Minibinder variants against ribonuclease VapC

The target is bacterial ribonuclease VapC: MILLDTHAWIWWAASSPNLSRKAARAIETAKTIYISAISCWEVAMLVAKNRLVLDRDVEIWLDQALKLPGVEMVPLTHKIAVRSTRLGTGFHGDPVDCILVATALEYACPIISKDERISHYPHMRVVW

The starting binder is: MRFDRRRIIIDVARFSDGFIYFFDDGSSLVARRRPDGSYDLRYAPANEDLDGLVVAVRSRFPSPESEVRRIRREGRRVNERLGLENVEFAD

Modelled complex:
Amino acid sequence: MILLDTHAWIWWAASSPNLSRKAARAIETAKTIYISAISCWEVAMLVAKNRLVLDRDVEIWLDQALKLPGVEMVPLTHKIAVRSTRLGTGFHGDPVDCILVATALEYACPIISKDERISHYPHMRVVW
Amino acid sequence: MRFDRRRIIIDVARFSDGFIYFFDDGSSLVARRRPDGSYDLRYAPANEDLDGLVVAVRSRFPSPESEVRRIRREGRRVNERLGLENVEFAD
Repeated sequence: MILLDTHAWIWWAASSPNLSRKAARAIETAKTIYISAISCWEVAMLVAKNRLVLDRDVEIWLDQALKLPGVEMVPLTHKIAVRSTRLGTGFHGDPVDCILVATALEYACPIISKDERISHYPHMRVVW
Repeated sequence: MRFDRRRIIIDVARFSDGFIYFFDDGSSLVARRRPDGSYDLRYAPANEDLDGLVVAVRSRFPSPESEVRRIRREGRRVNERLGLENVEFAD
């Protein structure tokens, strides 16, 4: 099982070369690919800000991306929300990063991410 | 808009208020219709980061082929109206 950060998810859904070969292999071999509900929000926000332009309506894109084989959306639970504020002095990522890290810890799985702040967190298994 | 090198359109996505050309080099052109009927054109280079530039995504999911075919049939006139030079459709 693996969790994708938002950027890795976008690049994987696009078959983009921005996704590293190691990340692509890890996603291909995973039995379950977790996508956090917060990543759905972040995609929608990037589209609303004209930072990301999808080849279809964002709601349709999200629905189709979440129906891909092996993909499972995971909720932002109150346990994850609380844990995201308790990552310790070793992590100072933005709120989305905190939620993604807390999600990966709750599901005891590695995160696919290029973000150096996540990769430098000593309690997180990161693939890139 | 004038490109220094020829761009080959390999795919098209269409919206109610515009479209995206996806080019052979991985770059894209986003065209959005304004209320006055003119178009806002934004170029998205290949391999762009999400850090404050526009990124256009060509999804690996199936899209309706009929939309692509219709745009190809009109493509010469559309490109002329947009002032696009050095742009061709694949095939």

All structures and effects on binding described here are computed by a model, not measured.

1. F22N/N47T/R58N weakens the modelled interaction relative to the start. Binder F22 lies against target D55, while binder N47 and R58 only graze the target. The variant cannot be placed reliably, so losing the aromatic ring is a plausible but unproven cause.

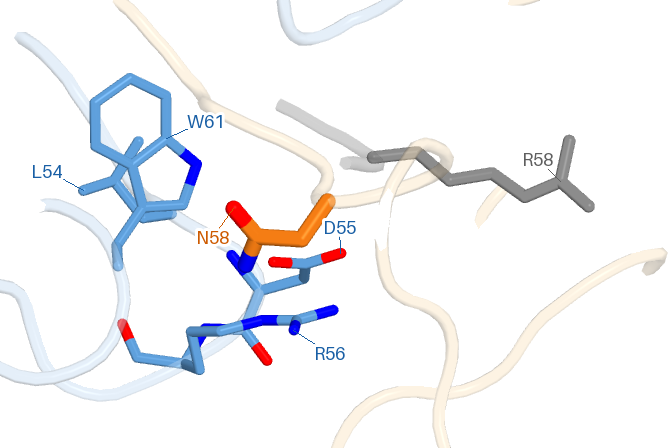
R58N overlaid on the earlier pose near target D55 and R56, with the old side chain gray, the new one orange and target residues blue. In every panel, a dashed line is a polar contact in that particular model; some don't hold up in repeat predictions, and the text doesn't count them.

2. L50F/V54I/R60F/S63R comes out far ahead in the prediction. Binder F50 keeps leucine's contacts with target H7, I10 and W11 and adds L46 and L52. Binder F60 keeps target W12 and A13 and also reaches L68. Both loop positions face largely hydrophobic surfaces, which phenyl rings probably cover better. Binder I54 settles against target N50 and V53, and binder R63 meets target R56 despite their like charges. No mutation can be credited alone, and all four carry forward in the best design so far.

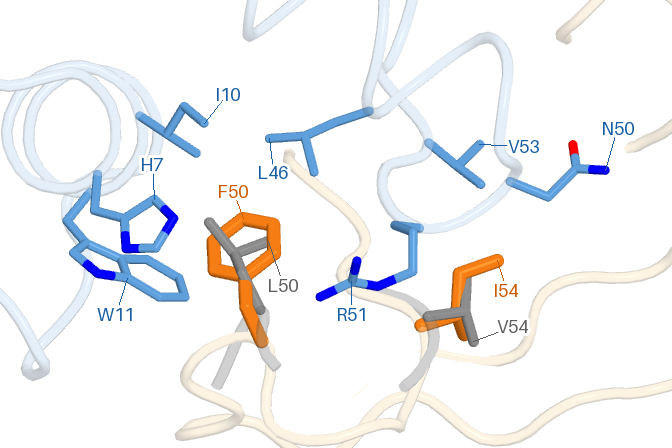
L50F and V54I with target H7, I10, W11, L46, N50 and V53.

3. L53D/V55W/V57Y/R63W is strongly disfavored by the calculation and is dropped. Binder V55 and V57, on the fifth strand, form backbone hydrogen bonds with target R51, V53 and D55 and touch target L52, A14 and L54. No dependable structure emerges, but large aromatics may crowd this close strand pairing.

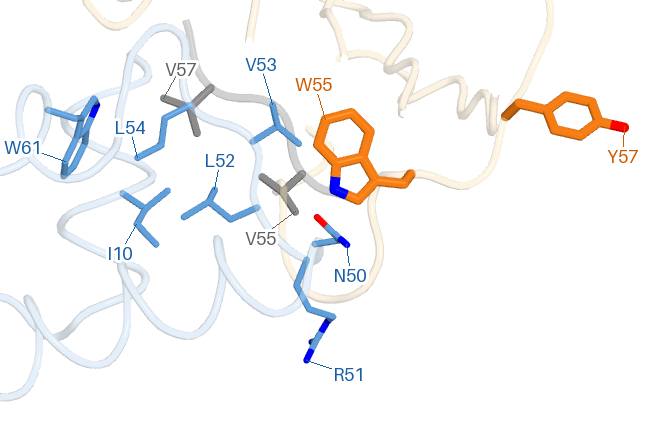
V57Y and V55W overlaid on the earlier pose beside target L52, V53 and L54.

4. R32Y/I54V/F61S is expected to reduce affinity sharply. Before the change, binder R32 hydrogen-bonds to target N50, and binder F61 sits among target R56, W61, Q64, A65 and L68. Serine is probably too small and polar for that patch, though the variant's placement is too uncertain to tell.

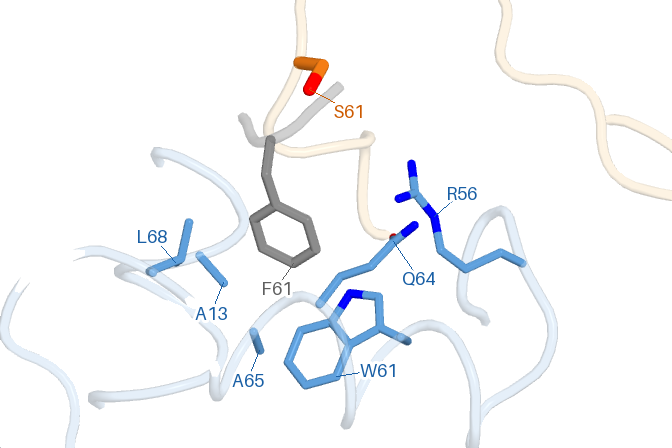
F61S with target R56, W61, Q64, A65 and L68.

5. With R32L/A56V/V57N, the modelled interaction gets much weaker. Leucine cannot make the side-chain hydrogen bond from binder R32 to target N50, and asparagine puts a polar amide where binder V57 meets nonpolar target A14 and L54. Either could matter, and there is no trustworthy pose to inspect.

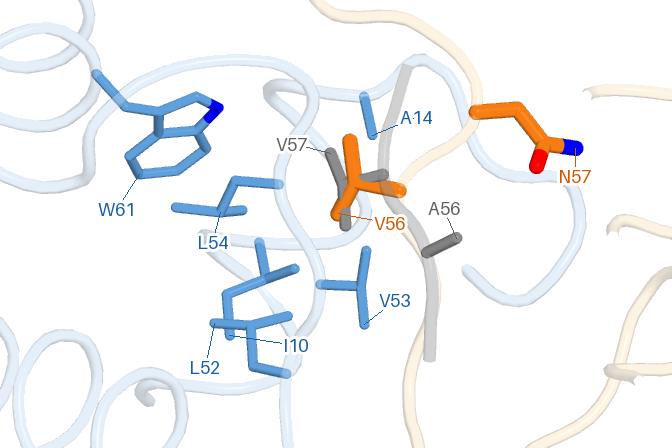
V57N and A56V with target A14, V53 and L54.

6. A46V/F50Y/F60Y falls far behind in the prediction. Binder Y50 has no stable contact with the target, and binder Y60 keeps target W12 and A13 but loses L68. Binder position 46 stays peripheral. Tyrosine adds only a hydroxyl, which suggests that these hydrophobic sites accommodate a polar tip poorly.

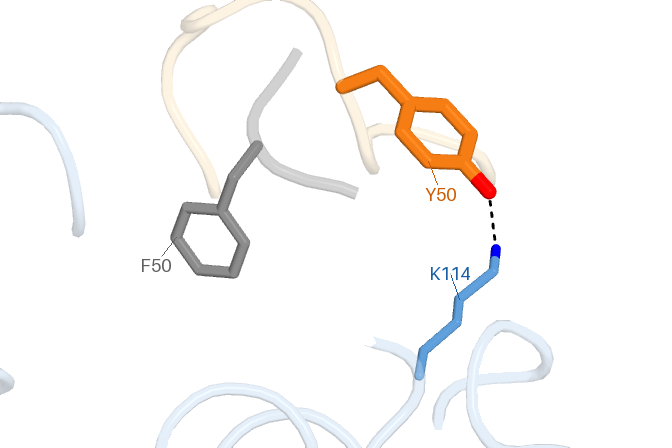
F50Y near target K114, with the old binder overlaid on the new pose.

7. The calculation heavily disfavors A13R/R58M/P62E/R63E. Binder A13 originally touches target D55, and binder P62 and R63 contact target R56. The new charges look complementary to those partners, yet no reliable complex results. Replacing proline might loosen the loop, but the contacts do not settle the cause.

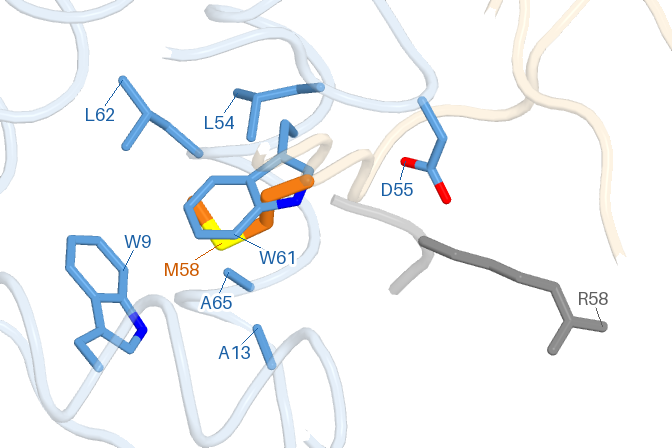
R58M overlaid on the earlier pose near target A13, L54 and D55.

8. F22W/L53V/V55L comes out behind in the prediction. Binder W22 still meets target D55, binder V53 still brushes target R51, and binder L55 preserves the strand pairing. Elsewhere, binder I54 loses target N50 and binder S59 loses a hydrogen bond to target D55, so the larger side chains may disturb the surrounding fit.

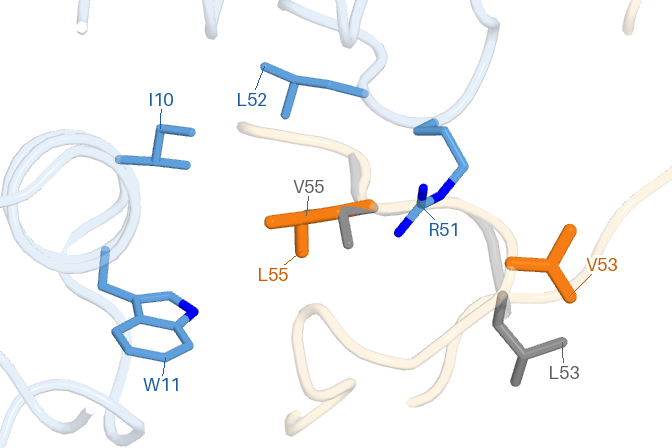
V55L and L53V with target I10, W11, R51 and L52.

9. F22N/V30Y/A56Y makes the modelled interaction much weaker. The binder shifts, and its Y56 now rests against target D55, which binder positions 13 and 22 no longer reach. Binder Y30 makes no lasting contact, and binder R32 loses its bond to target N50. The bulk added to the sheet may be displacing it.

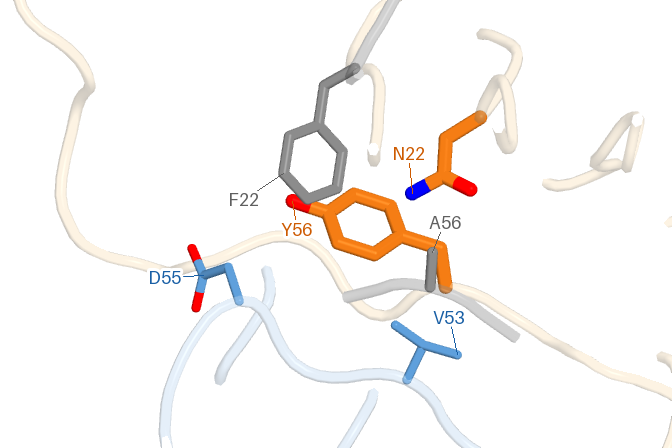
A56Y and F22N with target V53 and D55.

10. E48A/I54V/F61W is expected to enhance affinity. Binder W61 retains phenylalanine's contacts, reaches target A13 and hydrogen-bonds to target Q64. An indole offers both a broader face and an NH donor, which plausibly suits this hydrophobic patch with a polar edge. Binder A48 keeps the backbone bond to target N18, while binder V54 trades target N50 and V53 for R51. All three mutations join the best design so far, with their separate contributions unknown.

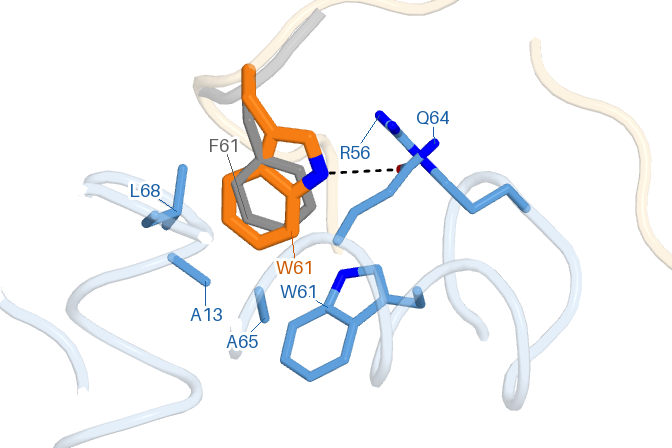
F61W with target A13, R56, W61, Q64 and L68.

11. R32M/D51E/S59N/R63W is strongly disfavored by the calculation and is set aside. Binder S59 hydrogen-bonds to target D55 and W61, and binder R32 to target N50. The variant has no credible pose, possibly because asparagine is too long for serine's site and methionine lacks arginine's donors.

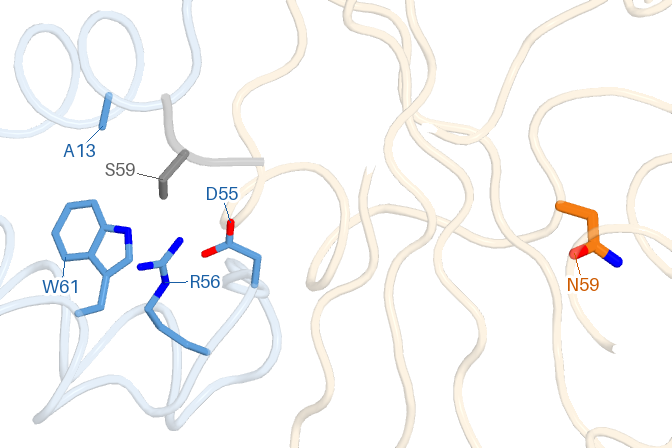
S59N overlaid on the earlier pose near target D55, R56 and W61.

12. R14V/F50Y/V55L lands far behind in the prediction. Binder Y50 now hydrogen-bonds to target H7 but loses L52. Binder L55 keeps its strand contacts, and binder V14 gives up a faint contact with target D55. Bonds from binder R32 to target N50 and binder A48 to target N18 also disappear. The new contacts, including one from binder R42 to target N50, apparently do not compensate.

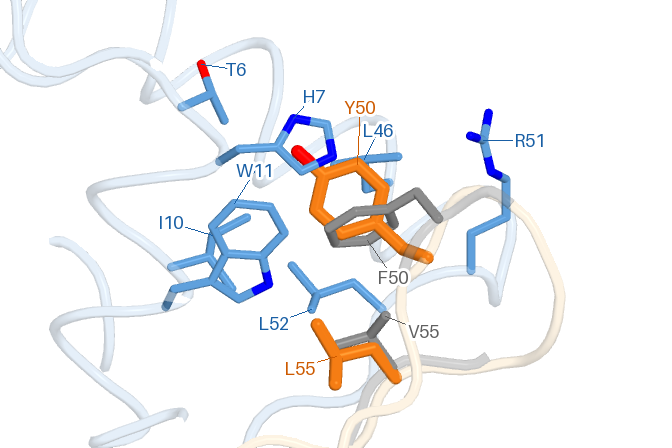
F50Y and V55L with target H7, I10, L46, R51 and L52.

13. For A13K/R14N/F60M, the expected affinity drops steeply. Binder M60 holds target W12 and A13 but loses L68, as tyrosine does. Binder K13 touches target D55 without forming a salt bridge, and binder N14 has no consistent partner. Losing the phenyl ring that spans the patch is a likely contributor.

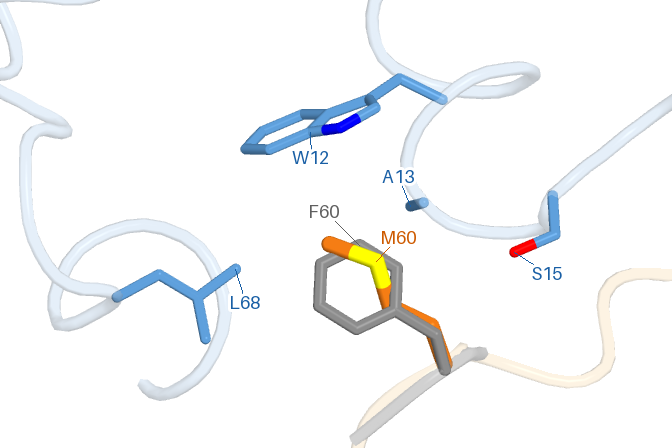
F60M with target W12, A13, S15 and L68.

14. F50W/L53I/A56D/W61F greatly weakens the modelled interaction. No convincing pose remains to explain why. Tryptophan may be too large for the site binder F50 fills beside target I10, L46 and L52, and phenylalanine at binder position 61 cannot donate the hydrogen bond to target Q64. Binder D56 also adds a charge to the pairing strand.

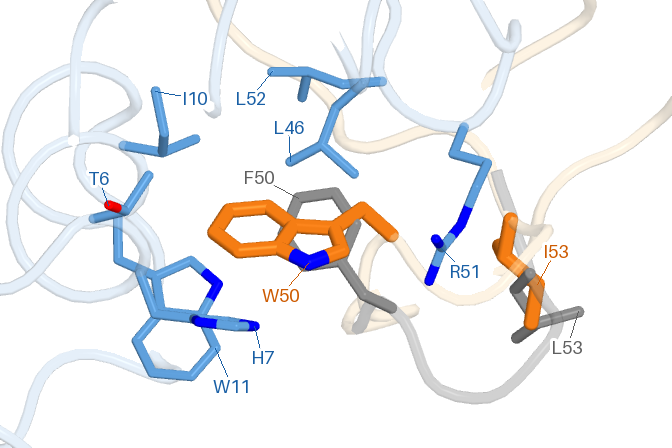
F50W and L53I with target H7, I10, L46, R51 and L52.

15. I20M/V57N/F60Y is heavily disfavored by the calculation. Binder M20 still contacts target V53. Binder N57 keeps the strand pairing and adds a hydrogen bond to the backbone of target I10, which may not repay the cost of stripping water from its amide. Binder Y60 loses target W12 and L68. A new salt bridge between binder R63 and target D55 does not rescue the variant.

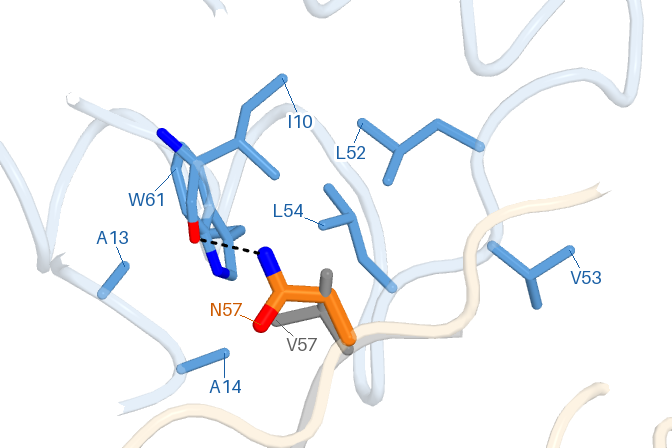
V57N with target I10, A14, V53 and L54.

16. I8T/A48P/F60R/W61M is expected to reduce affinity greatly. Binder R60 bonds to the backbone of target W12 but loses L68, while binder M61 loses target A13 and the hydrogen bond to Q64. Binder P48 loses the backbone bond to target N18, and binder position 8 stays off the interface. Removing two neighboring aromatics probably leaves the target's helices less well covered.

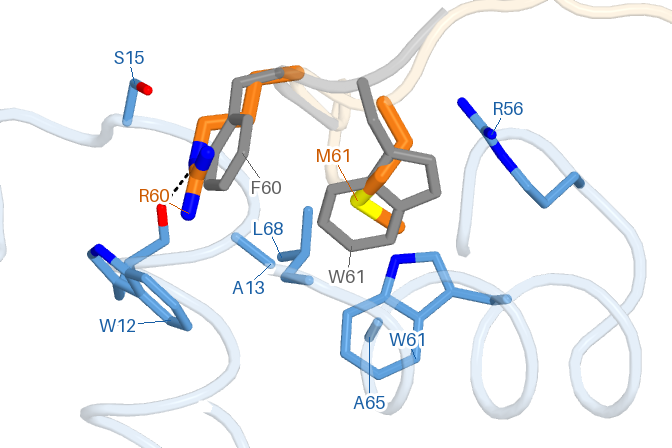
W61M and F60R with target W12, A13, R56, W61 and L68.

17. D49E/F50L/V55A/R63L comes out far behind in the prediction. Binder L50 no longer reaches target L46 or L52, and binder A55 keeps its backbone bonds but also loses target L52. Binder E49 is out of steady contact, while binder L63 still touches target R56. The smaller side chains at binder positions 50 and 55 seem to underfill the interface, outweighing any relief from charge repulsion.

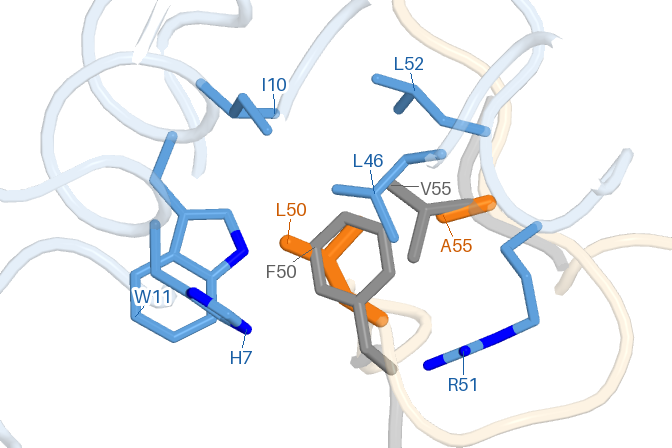
F50L and V55A with target H7, I10, L46 and L52.

The best design overall is the one from trial 10, which is predicted to be far ahead of the start and has a confidently modelled interface. It carries E48A/L50F/R60F/F61W/S63R, with position 54 back at valine: MRFDRRRIIIDVARFSDGFIYFFDDGSSLVARRRPDGSYDLRYAPANADFDGLVVAVRSFWPRPESEVRRIRREGRRVNERLGLENVEFAD

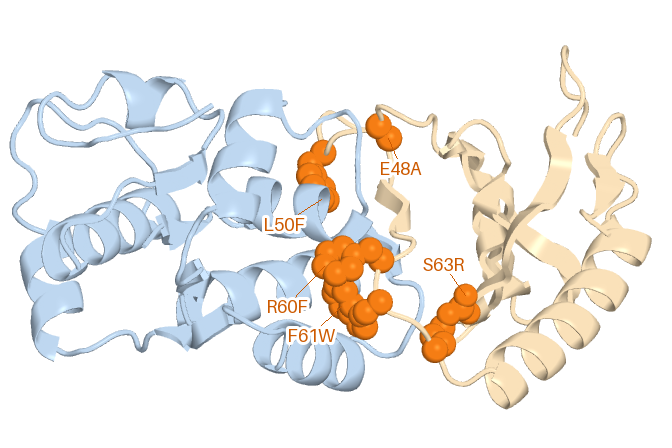
The final complex, with the target pale blue, the binder pale orange and side chains that differ from the start as orange spheres.

For this target, the predictions favor a binder strand paired with the backbone of target R51, V53 and D55, with an aromatic loop at each end. Phenylalanine is preferred at binder position 50, against target H7, I10, L46 and L52. It is also preferred at binder position 60, where it is the only residue tried that reaches target L68 as well as W12 and A13. At binder position 61, the favored tryptophan covers target W61, A65 and L68 and hydrogen-bonds to Q64.

In support, the favored binder keeps compact valines at positions 55 and 57, A13 and F22 against target D55, serine at 59 for bonds to target D55 and W61, and arginine at 32 for target N50. The predictions argue against tyrosine at binder position 50 or 60, leucine or tryptophan at 50, nonaromatic residues at 60 or 61, and bulky or polar residues at 55 through 57. Every trial combines mutations, so these preferences are inferences, best supported where the same pattern recurs.